# Minibinder interface review: anti-sigma factor antagonist

The target is an anti-sigma factor antagonist from Chloroflexota.

Target sequence: MEIYSSDQGGVMVLVARGRIDSMSAAKLGQALSEHISGSVSHLVLDLAGVDYMSSAGLRELVNALKKVKRIGGDLRLSQPTRRVREVMEMAGLDTIFLIFDTSVDAVESY

Starting binder sequence: MDKRFRELLDKAIRNEISEEEIEELKQLMKSLGFEDEFAYYKDGKLFDFYFDEESGEFRVTVEKI

In silico complex, binder last:
């Protein structure tokens, strides 16, 4: 699983690629947490390259959301694949994340 | 949309789930591709459902969000 980030006009966009399973979920959580600080509070996670999301991965998303909300920010999601979208809906997490069809839309929503 | 899956999760949350229904929930989780746990958000809480096939243990934990 690969993750990289770029600053898009004050919004930190993280792009994940591969499978987010029980082995790689911690790496996702660390990457998100590294970008949650007093100076960076608007995040987008681009999921277009993610073809699998485990329950551990979902917990890391929730943990990151809680952390960023505490400093007045948000974590928004873009381009989930069909499988990831289905898993999130089954888990009820589509009700607490803002999810966008493109990263441009997610960035512009800030 | 799997209404039965949601019904079983809700029953587990209310502690109204039978042993037969726990087994049904376990089989549904396997068919959906989950290993031995499933995260479920409802009403400001994150529930974690855990199965240990060897011991037969079924456990639900909850965290407020």
């Amino acid at each position: 699983m690969e993750i990289y980030s770029s600053d898009q006009g004050g919004v930190m966009v993280l792009v994940a690629r591969g499978r987010i399973d029980s082995m790689s979920a911690a790496k996702l959580g660390q990457a998100l947490s590294e970008h949650i600080s007093g100076s960076v509070s608007h995040l987008v996670l681009d999921l277009a390259g993610v073809d699998y999301m485990s329950s551990a991965g979902l917990r890391e998303l929730v943990n990151a959301l809680k952390k960023v909300k505490r400093i007045g920010g948000d974590l928004r999601l873009s381009q989930p694949t069909r499988r990831v979208r289905e898993v999130m809906e089954m888990a009820g997490l589509d009700t607490i994340f803002l999810i966008f069809d493109t990263s441009v839309d997610a960035v512009e929503s800030y | 949309m799997d209404k039965r899956f949601r019904e079983l999760l809700d029953k587990a949350i209310r502690n109204e789930i039978s042993e037969e229904e726990i087994e049904e929930l376990k089989q549904l989780m396997k068919s959906l591709g989950f290993e031995d746990e499933f995260a479920y958000y409802k009403d400001g809480k994150l529930f974690d459902f855990y199965f240990d096939e060897e011991s037969g243990e079924f456990r639900v934990t909850v965290e407020k969000i």

All structures and binding outcomes here are computed predictions, not measurements.

## The binder's first strand and the approach to it

For E35D, the model expects binding to hold. Neither glutamate nor the shorter aspartate makes steady contact with the target from this binder loop, which probably explains the indifference. Binder Phe5 picks up contact with target Met90, but the starting design stays in place.

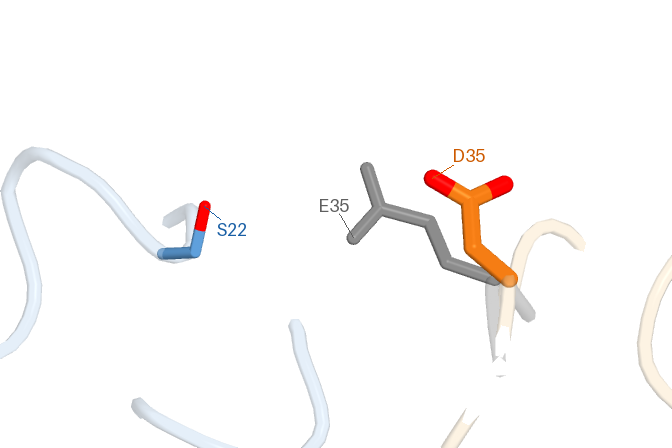
E35D near target Ser22, with the old side chain in gray, the new one in orange and target residues in blue. Here and below, any dashes link polar atoms that lie close in one sampled model; only those that persist from model to model count as bonds in the text.

E37S, in the first strand, makes no real difference to predicted complex formation. Binder Glu37 rests against target Ser55, whereas the smaller serine only grazes it. That contact appears to count for little, and the replacement is not kept.

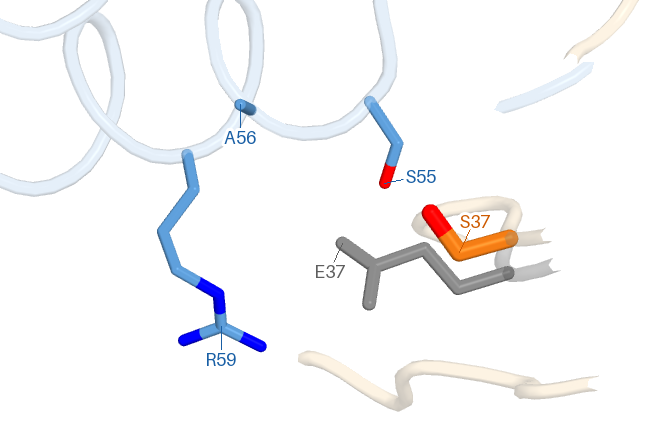
E37S with target Ser55, Ala56 and Arg59.

The binder is changed by Y41T, and predicted binding suffers. Threonine keeps this strand's backbone hydrogen bond with target Ala91 and adds bonds to the backbone of Ala91 and Gly92. It loses the ring's packing against target Gly92, Leu93 and Ile96, suggesting that polar bonds cannot make up for nonpolar coverage here. Tyrosine stays.

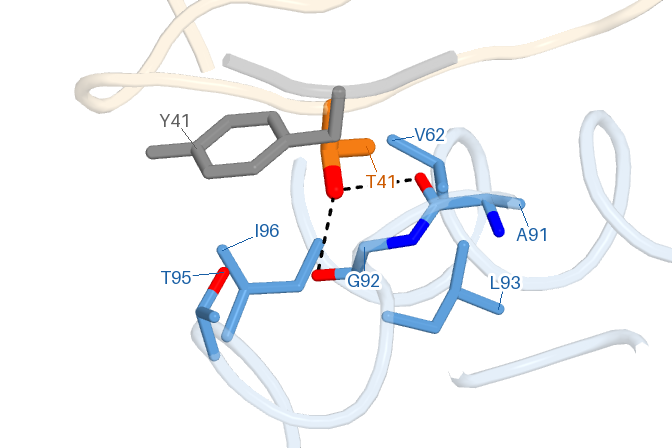
Y41T with target Ala91, Gly92, Leu93 and Ile96.

For A39V, the model expects binding to rise. This first-strand position trades a backbone hydrogen bond to target Ser55 for packing against target Leu58. Valine suits strands, and its branched side chain plausibly reaches a hydrophobic surface that alanine cannot. This variant becomes the best design so far.

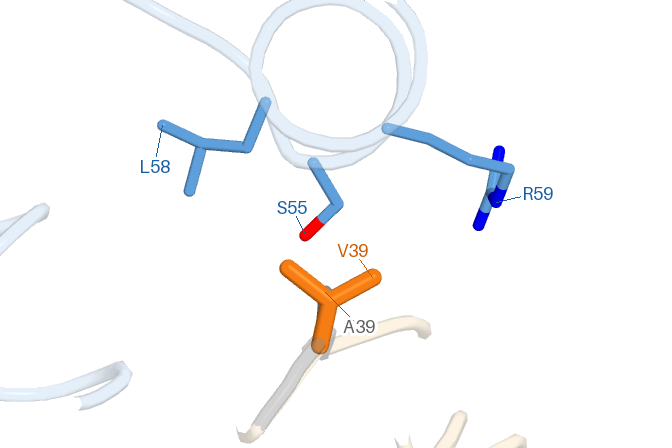
A39V with target Ser55, Leu58 and Arg59.

Together, L32M in the second helix and F34L in the following loop leave predicted complex formation about the same. Methionine preserves leucine's backbone hydrogen bond to target Arg83 and its contact with Met90. Binder Leu34 loses the ring's contact with target Val87 and only brushes Arg83, while binder Val39 gains contact with target Ser55. Neither replacement is carried forward.

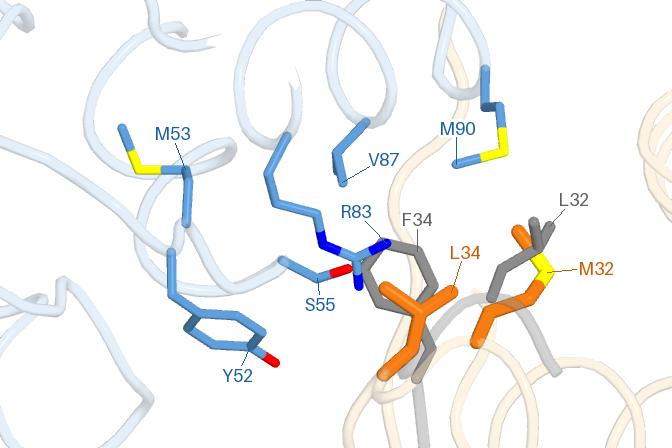
L32M and F34L with target Arg83, Val87 and Met90.

## Contacts around target Lys66, Met90 and Ala91

The binder's third strand is changed by E63H. What follows is weaker predicted binding. Binder Glu63 forms a salt bridge with target Lys66, while histidine, which is mostly neutral, finds no steady partner. The lost charge pair is the likely cost, and glutamate is retained.

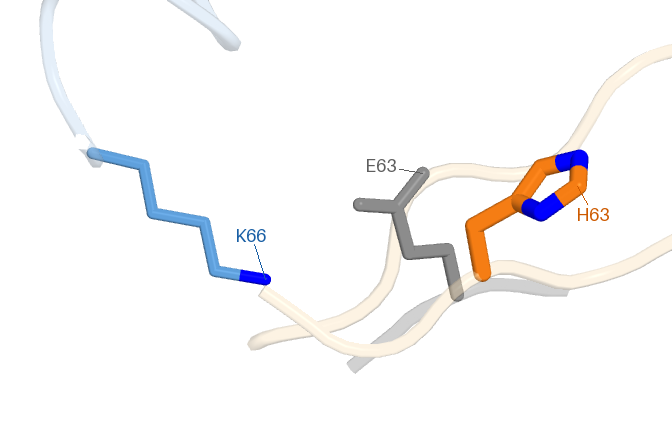
E63H with target Lys66.

For D2E with Y40R, the model expects binding to strengthen. In the first helix, binder Glu2 reaches target Glu86 and Met90, where aspartate had no steady contact, although this brings like charges together. Binder Arg40 keeps tyrosine's contact with target Ala91 and adds a hydrogen bond to the Met90 backbone.

Nearby packing shifts too: binder Arg6 and Phe34 gain target Met90 and binder Phe38 gains target Val87, while binder Leu32 and Tyr41 lose target Met90 and Gly92, respectively. Neither replacement can be credited alone, and both enter the best design so far.

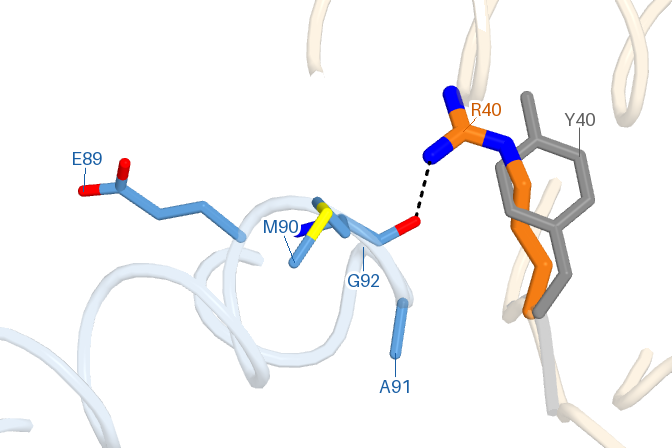
Y40R with target Glu89, Met90, Ala91 and Gly92.

Combining R40F and E63S brings a large predicted loss in complex formation. Phenylalanine still lies against target Ala91, but its side chain cannot hydrogen bond to the Met90 backbone, and serine gives up the salt bridge to target Lys66. Either loss may contribute, and the pair is dropped.

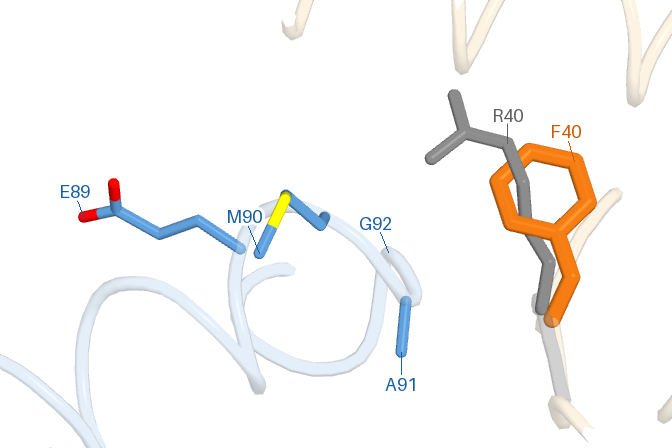
R40F with target Met90, Ala91 and their neighbors.

The binder is changed by E63Y, and modelled binding weakens. Tyrosine makes no lasting contact in place of the salt bridge, and binder Ile65 also loses touch with target Lys66. As with histidine, a ring seems a poor substitute for negative charge, so glutamate stays.

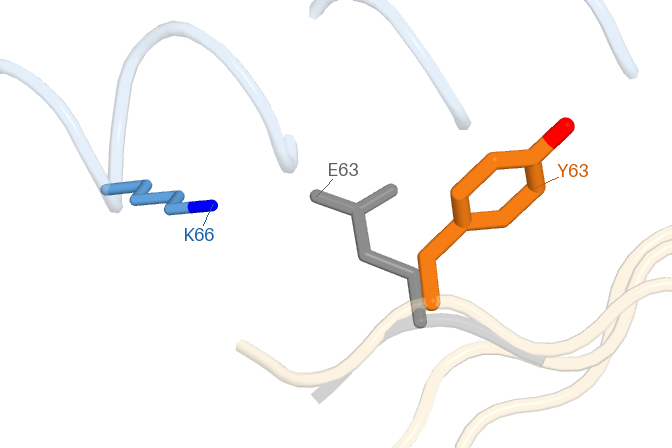
E63Y with target Lys66.

For E2F, the model expects binding to fall. Phenylalanine touches target Glu86 and Met90, as glutamate does, and removes the like-charge pairing with Glu86. The contacts therefore do not explain the decline. The binder keeps Glu2.

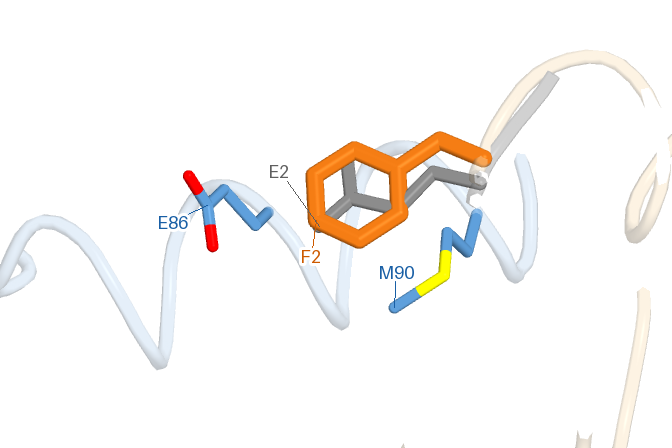
E2F with target Glu86 and Met90.

The predicted consequence of R40P for complex formation is a large loss. Proline forfeits the hydrogen bond to the target Met90 backbone and hardly reaches Ala91, while binder Arg6 and Phe38 lose packing against target Met90 and Val87, respectively. With its constrained ring and no backbone NH, proline may also distort the strand. Arginine remains.

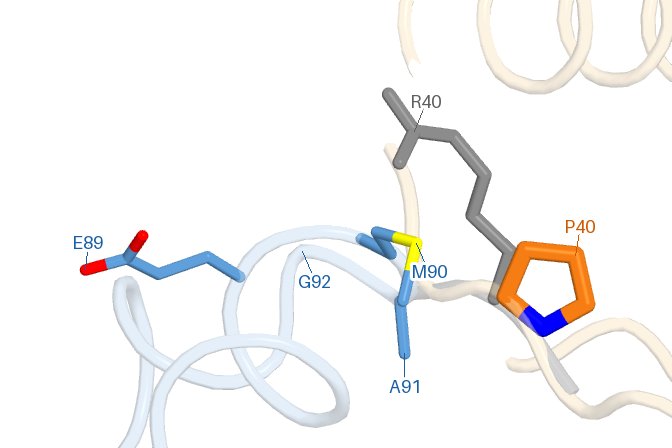
R40P with target Glu89 through Gly92.

The binder receives R6N and E63Q together. What follows is a severe drop in predicted binding. Asparagine in the first helix largely loses arginine's contact with target Met90, and glutamine, similar in size to glutamate but uncharged, only skims target Lys66. The effects cannot be separated, and neither replacement is kept.

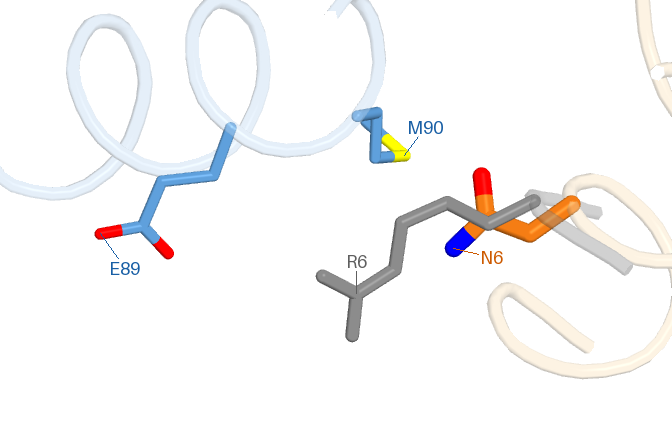
R6N with target Glu89 and Met90.

For Y41R, the model expects binding to fall sharply. Binder Tyr41 pairs its backbone with target Ala91 and leans on Ile96. The variant cannot be placed reliably on the target, so its contacts are unknown, though a charged side chain plausibly suits this nonpolar patch poorly. It is set aside.

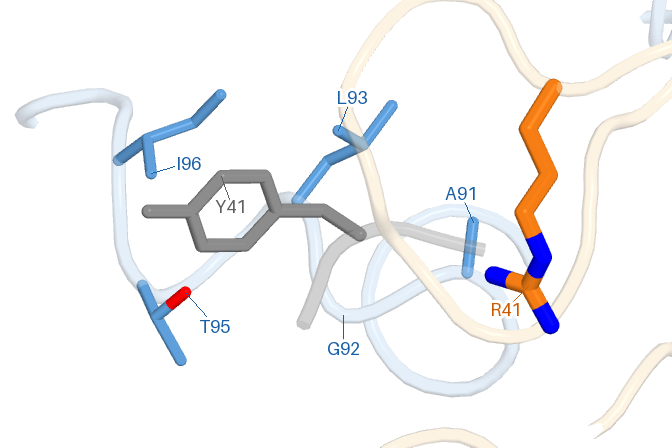
Y41R laid onto the earlier design's pose, with target Ala91, Leu93 and Ile96.

Pairing E2T with F34W produces a large loss in modelled complex formation. Threonine retains contact with target Met90 but not Glu86, while tryptophan retains target Val87 but not Met90. Shorter reach at binder position 2 or excess bulk at position 34 could be responsible, and both replacements are discarded.

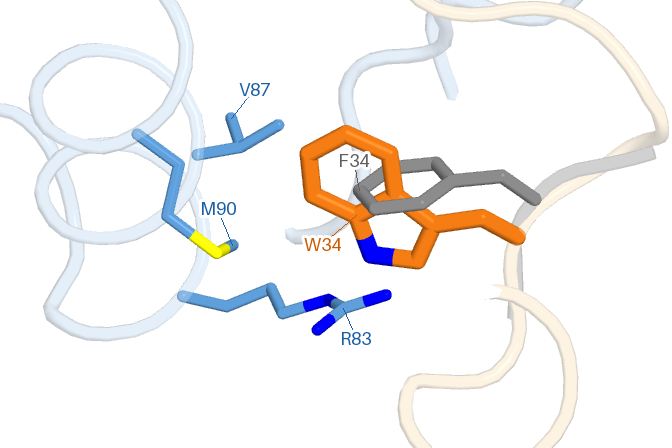
F34W with target Arg83, Val87 and Met90.

## The binder's first and second strands

The binder is changed by E37N, with no net effect on predicted binding. In the best design so far, binder Glu37 forms a salt bridge with target Arg59; asparagine instead hydrogen bonds to target Ser55. A backbone hydrogen bond from binder Gly33 to target Tyr52 also disappears. Position 37 again looks tolerant, and glutamate stays.

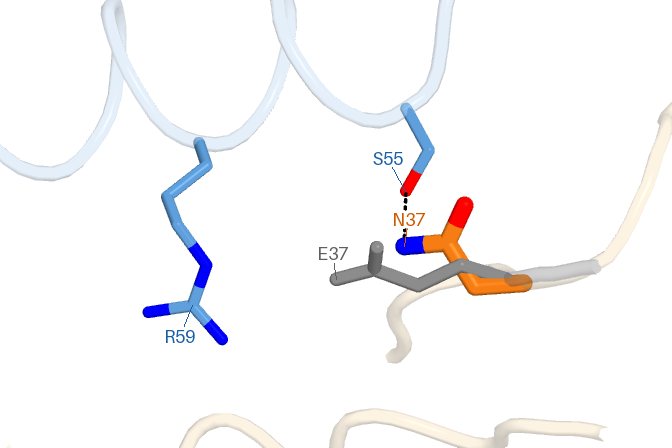
E37N with target Ser55 and Arg59.

For V39K, the model expects binding to drop steeply. Lysine abandons valine's packing against target Leu58 and lies against target Arg59, whose salt bridge with binder Asp48 is lost. Repulsion between positive charges probably compounds the missing hydrophobic contact. Valine is retained.

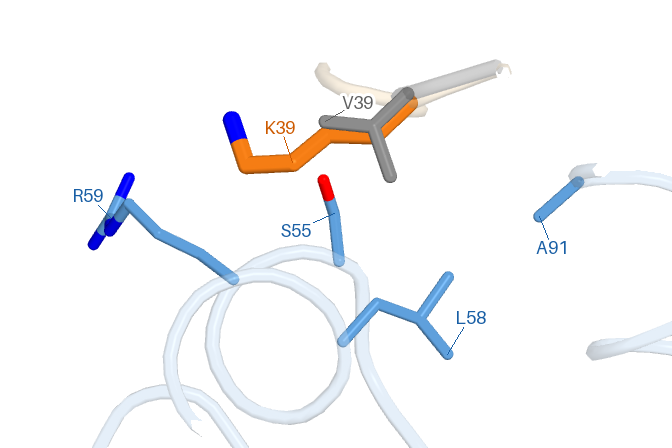
V39K with target Ser55, Leu58, Arg59 and Ala91.

Y41T, now made on the best design so far, causes a large predicted loss in complex formation. This time no dependable arrangement emerges to compare with tyrosine's contacts at target Ala91 and Ile96. The result again suggests that the ring matters, and tyrosine stays.

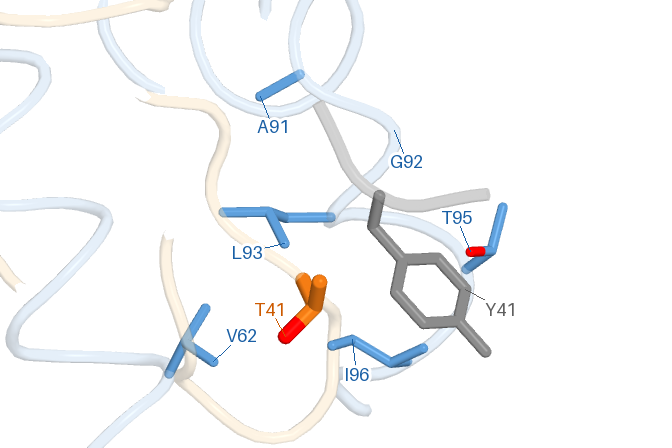
Y41T laid onto the earlier design's pose, with target Val62, Ala91 and Ile96.

The binder's second strand is changed by D48N, and predicted binding holds steady. The salt bridge to target Arg59 becomes a hydrogen bond, so a neutral polar partner appears sufficient here. The replacement is not adopted.

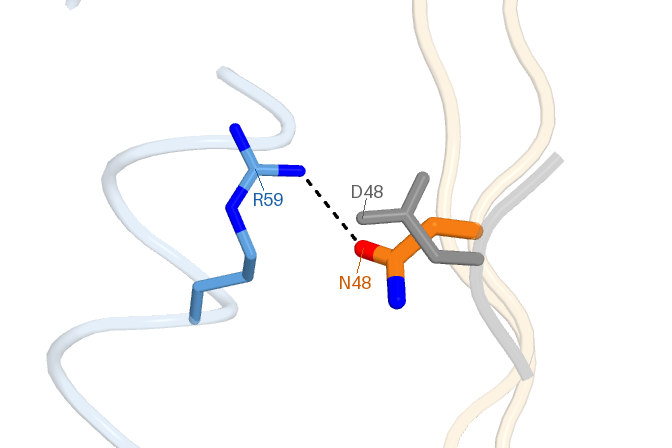
D48N with target Arg59.

## The binder's first helix

For R6V, the model expects binding to rise. Valine sits against target Met90 as arginine does, and binder Glu2 gains a salt bridge with target Arg83. A compact, neutral side chain may preserve the packing while freeing the nearby glutamate to pair with the target. The replacement is kept.

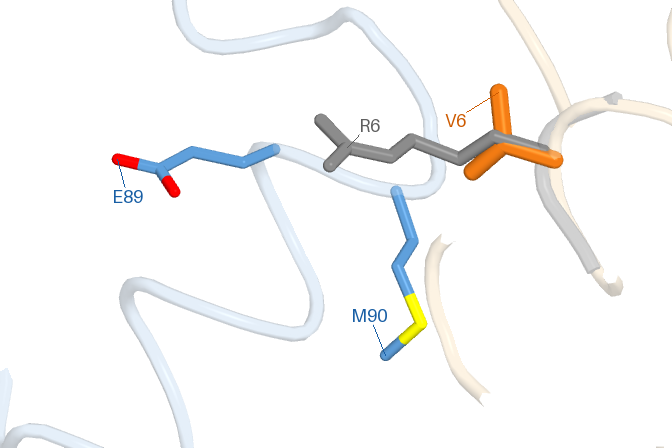
R6V with target Glu89 and Met90.

## The interface as a whole

The best design overall carries D2E, R6V, A39V and Y40R. Its predicted binding is far better than the starting design's, and its interface is modelled with confidence.

Final binder sequence: MEKRFVELLDKAIRNEISEEEIEELKQLMKSLGFEDEFVRYKDGKLFDFYFDEESGEFRVTVEKI

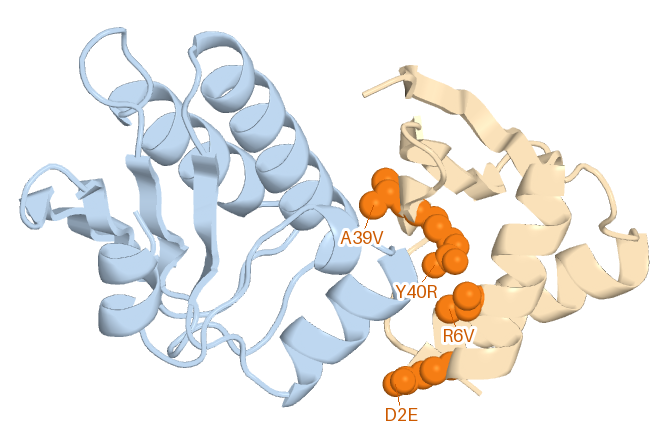
The final complex, with the target in pale blue, the binder in pale orange and side chains that differ from the start as orange spheres.

The predictions favor nonpolar coverage of target Leu58, Val87, Met90, Ala91 and Ile96. The binder's first strand supplies much of it through Phe38, a branched hydrophobic residue at 39 and tyrosine at 41, whose backbone also pairs with target Ala91. Binder Phe5, Val6 and Phe34 gather around target Met90, while binder Leu46 and Ile65 cover target Val62. Binder positions 5, 38, 46 and 65 are never varied, so their roles rest on modelled contacts alone.

Around this core, the predictions favor binder Glu63 opposite target Lys66, binder Arg40 bonding to the target Met90 backbone, and binder Glu2 within reach of target Arg83. Binder positions 35, 37 and 48 tolerate the polar alternatives tried, and methionine at 32 with leucine at 34 is also accepted.

The model disfavors removing the charge at binder position 63, exchanging Tyr41 for threonine or arginine, and placing lysine at 39, proline at 40 or phenylalanine at 2. E2T, R6N, F34W and R40F appear only in pairs predicted to bind much worse, so they warrant caution, though their individual effects are unknown.